Mutating a minibinder against a DUF4440 domain-containing protein

The starting design was an 88-residue minibinder that lay against its target, a DUF4440 domain-containing protein from Bacteroidota, mainly through its first helix.

Target sequence: MKHILILLIFIWGVSSCNHQINEEKAPIIKSDSLVVQQDLAQVKDLIRHSFEDIWSNLDSTKIATHHTDDFLLLENGIVWNNDSVKHYLNRERKEMEVYQYKRLNTFDFIQSVHNQTSIWIAYNNYGTWVKGTDTLGSVHWLESVIAVKDRDKWKLQQLHSTTVKN

Starting binder sequence: QDYSRFLQARFLRLILRFKEKFGDSDDPKDKKVLSLLMKAFSSGDAEEFLRNLKENNFFPPVSDVMSESDDDGGDFFDPEDIEDFLMR

Near the start of helix 1, binder R5 sat among target W55, W80 and Y88 and formed a salt bridge with E75. Farther along, binder L12, I15 and L16 gathered around target L136. Helix 2 placed F41 and S42 against the target strand that includes S138.

Nothing here was made or assayed; all structures and binding effects are predictions. Each round mutated the incumbent, the best design up to that point, and was compared with it.

1. D2H/Q8W changed the binder's opening loop, where D2 lay against target N76, and helix 1, where Q8 leaned on target W129. The modelled interaction became far weaker, and the pair was dropped. No reliable pose emerged, so contacts could not explain the loss, although tryptophan may have been too bulky.

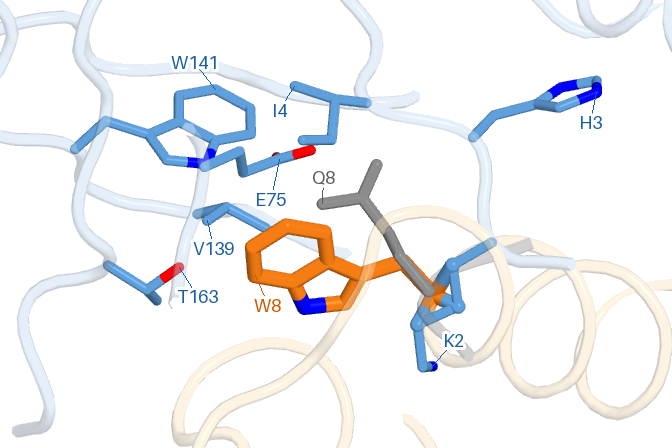
Q8W near target E75, V139, W141 and T163, with the old side chain in gray, the new one in orange and target residues in blue. The close-ups each come from a single predicted structure, whose polar contacts are dashed; only those that persist from model to model count as bonds in the text.

2. R5K/F41Y replaced the arginine paired with target E75 and the phenylalanine resting on target W129 and G137 to V139. Despite the chemical similarity, the modelled interaction weakened sharply. The binder could not be placed with confidence. Lysine lacks arginine's flat guanidinium group and tyrosine adds a hydroxyl, and either difference could have mattered.

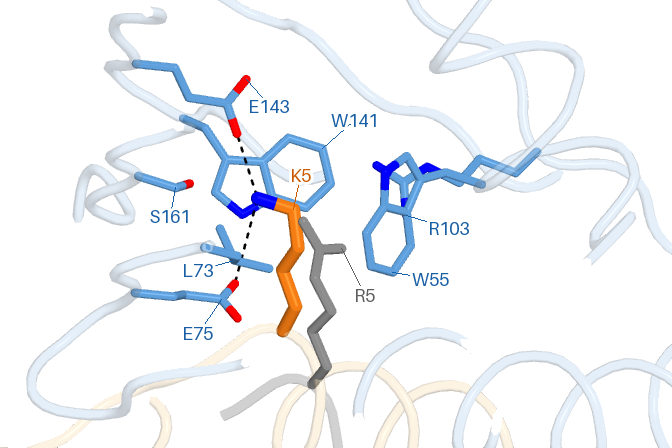
R5K with target W55, L73, E75, R103 and W141.

3. D2S/A9R altered the aspartate beside target N76 and a helix 1 alanine that only grazed target Y88 and E92. The modelled interaction grew stronger, and this became the incumbent. Binder S2 hydrogen-bonded to the N76 backbone, while R9 formed a salt bridge with target E92, albeit near positive R91. Binder R13 and R17 also reached target Y99. The new polar pairings plausibly helped, but neither mutation was tested alone.

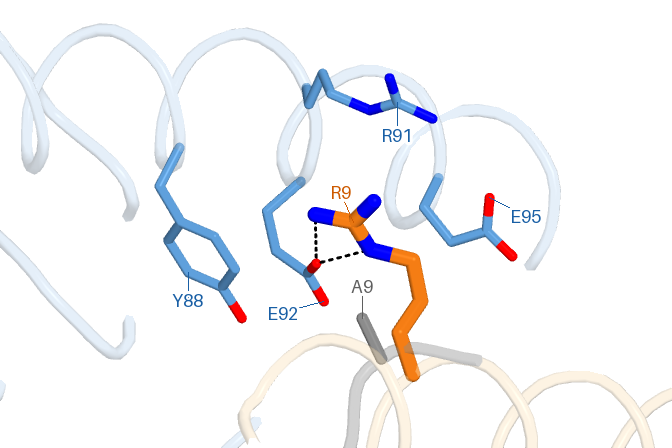
A9R with target Y88, R91, E92 and E95.

4. L12A/S43Q shortened a leucine nestled among target Y101, W129 and L136, and lengthened a helix 2 serine that brushed target K165. A much weaker modelled interaction followed, and the incumbent stayed. There was no trustworthy pose to inspect, but removing hydrophobic bulk from the middle of the interface seemed the likelier cause.

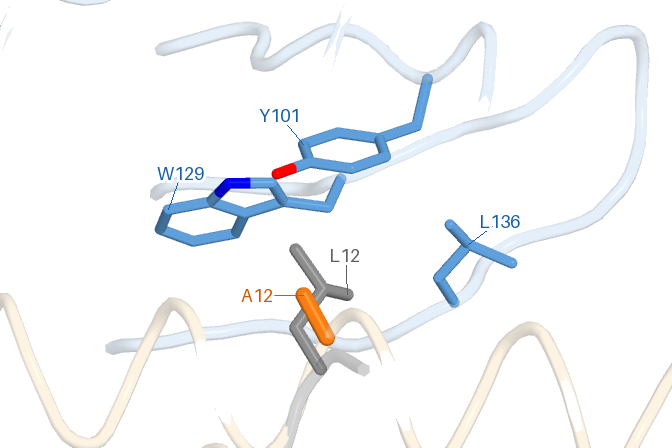
L12A with target Y101, W129 and L136.

5. Q1L/K19L replaced the first residue, which hardly met target K165, and a helix 1 lysine that paired with target D134 and touched L136. The modelled interaction got weaker, so neither was kept. The pose shifted: binder L1 settled against target F51, W55, L73 and L159 and made backbone hydrogen bonds, but binder R5 lost its contacts with W55 and E75. L19 could not replace the D134 salt bridge. The losses apparently outweighed the new packing.

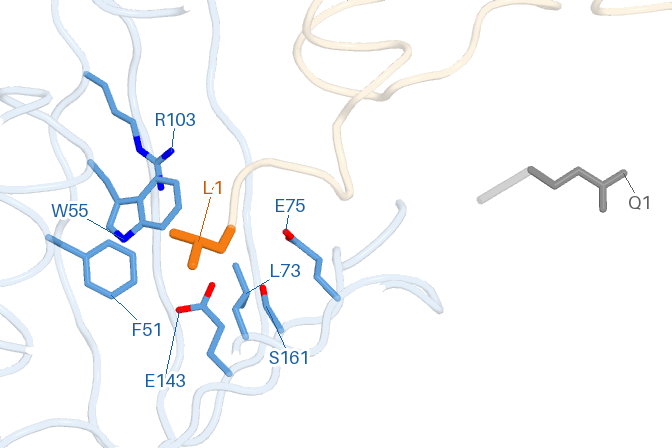
Q1L, with the old binder laid onto the new pose, near target F51, W55, L73 and E75.

6. Q8A/R13N trimmed the glutamine on target W129 and an arginine that paired with target E95 and lay along Y99. This left the modelled interaction far weaker, and both were discarded. No dependable pose was found; the shorter, neutral side chains may simply have failed to reach their partners.

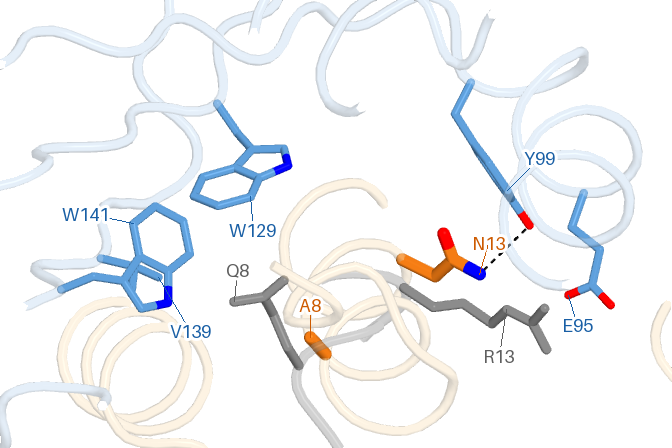
Q8A/R13N with target E95, Y99, W129, V139 and W141.

7. R5A/F41Y removed most of the side chain lying among target W55, E75, W80 and Y88, and again added a hydroxyl to the ring on target W129. The modelled interaction weakened greatly, and the incumbent held. The pose was again uncertain. Alanine could supply neither charge nor much packing, but since round 2 also carried F41Y, the tyrosine might have driven both losses.

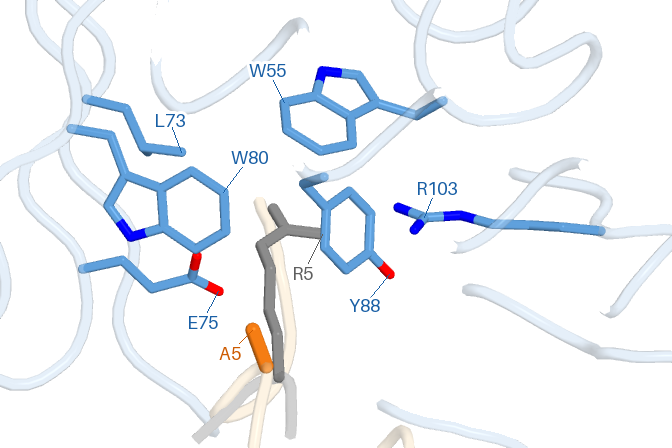
R5A with target W55, E75, W80 and Y88.

8. F6E/Q8R changed two helix 1 residues. F6 had initially touched target W80 and Y88 but had no consistent partner in the incumbent, while Q8 still met target W129. The result was a stronger modelled interaction, and both mutations were carried forward. Binder E6 formed a salt bridge with target R91, and R8 stayed against W129 despite nearby positive R103. An added charge pair and arginine's ability to stack on aromatic rings could each have contributed.

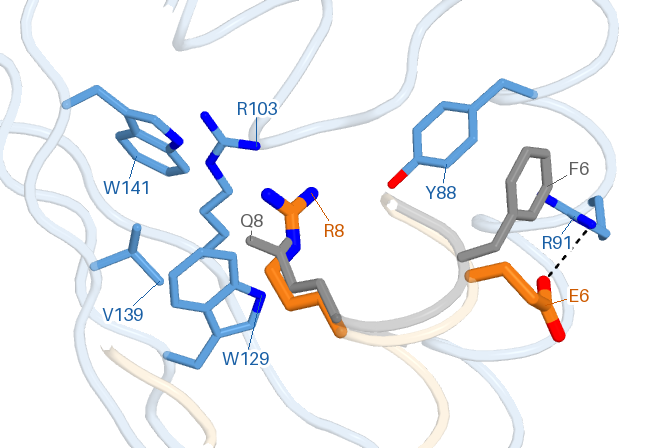
F6E/Q8R with target Y88, R91, R103 and W129.

9. Q1M/R5Q exchanged a terminal residue with no lasting contact and the arginine bridging to target E75. The modelled interaction weakened, and the pair was set aside. Binder M1 found no partner either. Q5 hydrogen-bonded to E75 and still touched target W80 and Y88, but the salt bridge and W55 contact vanished, as did binder Y3's backbone hydrogen bond to target N76. Glutamine appeared to be only a partial substitute.

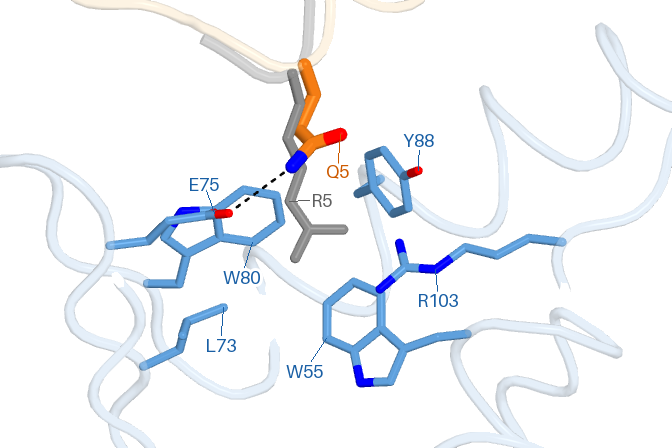
R5Q with target W55, E75, W80 and Y88.

10. R13W/R17L replaced two helix 1 arginines, the first engaging target E95 and Y99, the second only skimming Y99. The modelled interaction was essentially unchanged, so the incumbent remained. Binder W13 lay against E95 and hydrogen-bonded to it, while L17 made no regular contact. A large side chain with a hydrogen-bond donor could apparently stand in for this salt bridge.

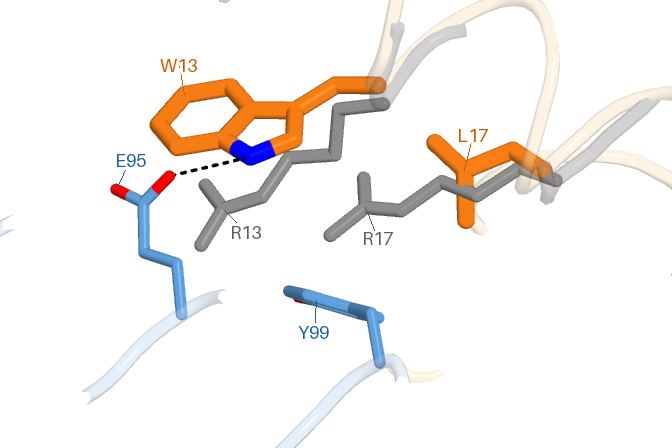
R13W/R17L with target E95 and Y99.

11. R5Y/E6W put aromatic rings in place of the residues paired with target E75 and R91. The modelled interaction came out weaker, and neither was adopted. Binder Y5 touched only target W80 and Y88, and W6 found no stable partner. Giving up both salt bridges probably cost more than the rings returned.

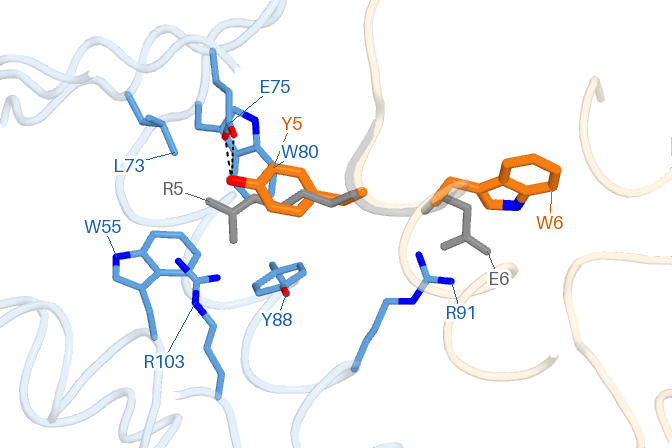
R5Y/E6W with target W55, E75, W80, Y88 and R91.

12. R5Y/R13K changed the arginines that bridged to target E75 and E95. Again the modelled interaction was weaker, and the incumbent stood. Binder K13 preserved the E95 salt bridge and Y99 contact. Y5 now hydrogen-bonded to E75, but lacked the charge and missed target W55, making position 5 the more likely source of the loss.

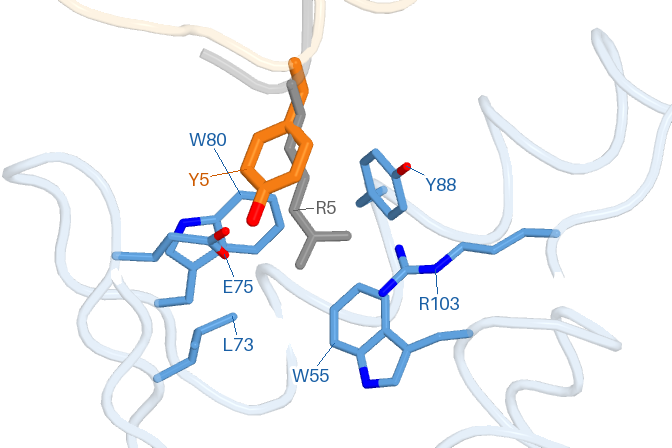
R5Y with target W55, E75, W80 and Y88.

13. R8I/F41H altered two residues that both rested on target W129, with F41 also covering G137 to V139. The modelled interaction became much weaker, and the pair was rejected. Binder I8 added contacts with target V139 and W141, whereas H41 lost V139. Smaller, more polar histidine may have covered the strand poorly, though the contacts did not account for so large a drop.

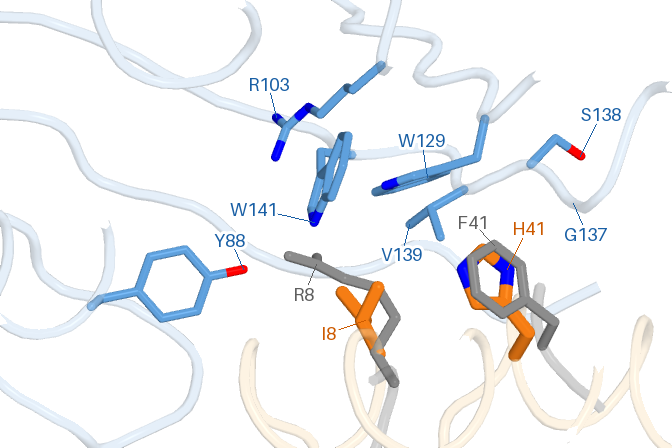
R8I/F41H with target R103, W129, G137, S138, V139 and W141.

14. S42H/S43E enlarged two helix 2 serines, one hydrogen-bonded to the backbone of target S138 and the other just reaching K165. The modelled interaction lost strength, so the serines stayed. Binder H42 hydrogen-bonded to target H140, V164 and N166, and E43 met K165 and N166. However, the S138 bond disappeared and binder R5 no longer nestled against target E75. New bonds near a possibly mobile chain end may have been poor compensation.

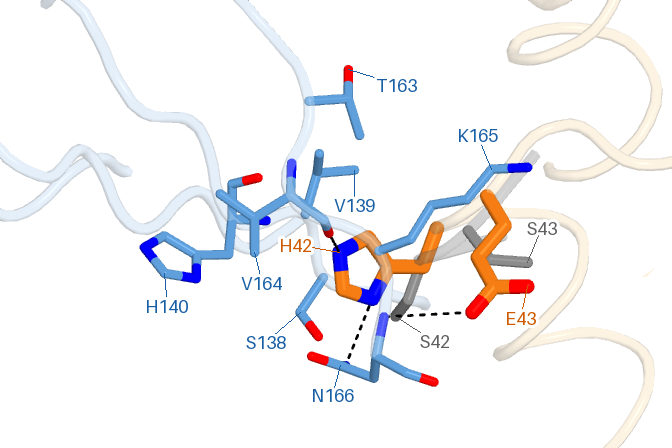
S42H/S43E with target S138, H140, V164, K165 and N166.

15. R5Q/M38K revisited the arginine at target E75 and changed a helix 2 methionine that lightly touched target T135 to G137. A weaker modelled interaction left the incumbent in place. Binder K38 hydrogen-bonded to the T135 backbone, but Q5 repeated the losses of round 9, and binder R8 left target W129. The recurring pattern suggested that R5 helped seat this end of the helix.

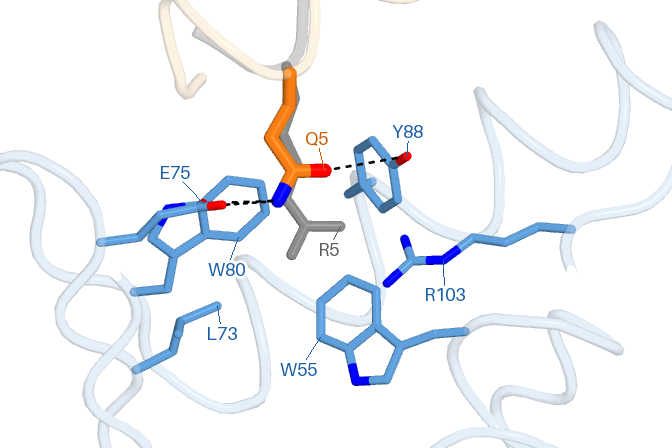
R5Q with target W55, E75, W80 and Y88.

16. R9F/S42T replaced an arginine that by now paired with target E95 and the serine bonded to the target S138 backbone. The modelled interaction weakened by a wide margin, and neither was retained. Binder F9 still touched E95 without a salt bridge, and T42 kept its hydrogen bond. The lost charge was the visible change, although threonine's extra methyl could also have hurt.

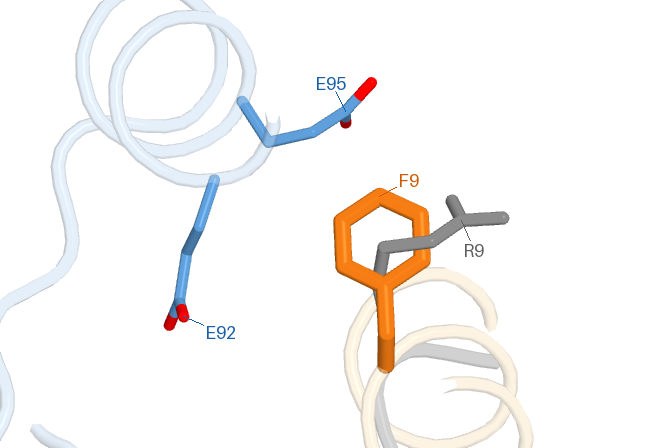
R9F with target E92 and E95.

The best design overall came from round 8 and carried D2S/F6E/Q8R/A9R. Its modelled interaction was far stronger than that of the starting design, and its interface was predicted with confidence.

Final binder sequence: QSYSRELRRRFLRLILRFKEKFGDSDDPKDKKVLSLLMKAFSSGDAEEFLRNLKENNFFPPVSDVMSESDDDGGDFFDPEDIEDFLMR

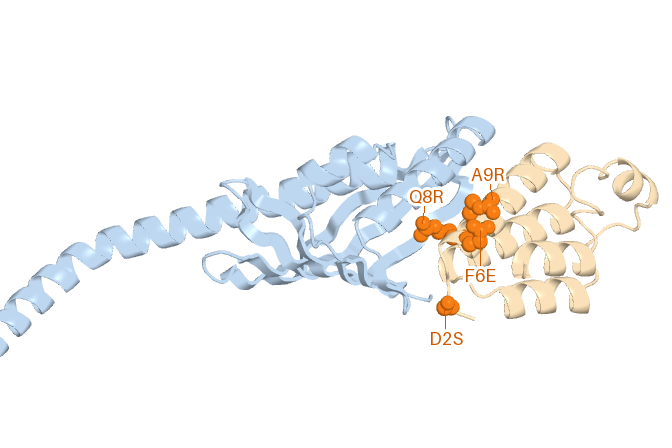
The whole final complex, with the target in pale blue, the binder in pale orange and side chains that differ from the start as orange spheres.

Against this target, the predictions favored charge pairing along helix 1 beside a hydrophobic patch, although paired mutations leave individual contributions uncertain. The best-supported preference was for arginine at binder position 5, pairing with target E75 among W55, W80 and Y88; every design that replaced it fared worse. Glutamate at 6 suited target R91, arginine at 8 suited W129, arginine at 9 suited E92 or E95, and lysine at 19 suited D134. Position 13 seemed more tolerant, accepting a long side chain able to bond with target E95.

The favored design also kept nonpolar L12, I15 and L16 around target L136, phenylalanine at 41 over W129 and the adjoining strand, and small serines at 2 and 42. The predictions argued against shrinking L12, making position 41 more polar, or trading the salt bridges to target E75, R91 and D134 for extra packing. Added contacts at the edges did not improve predicted binding when established ones were lost.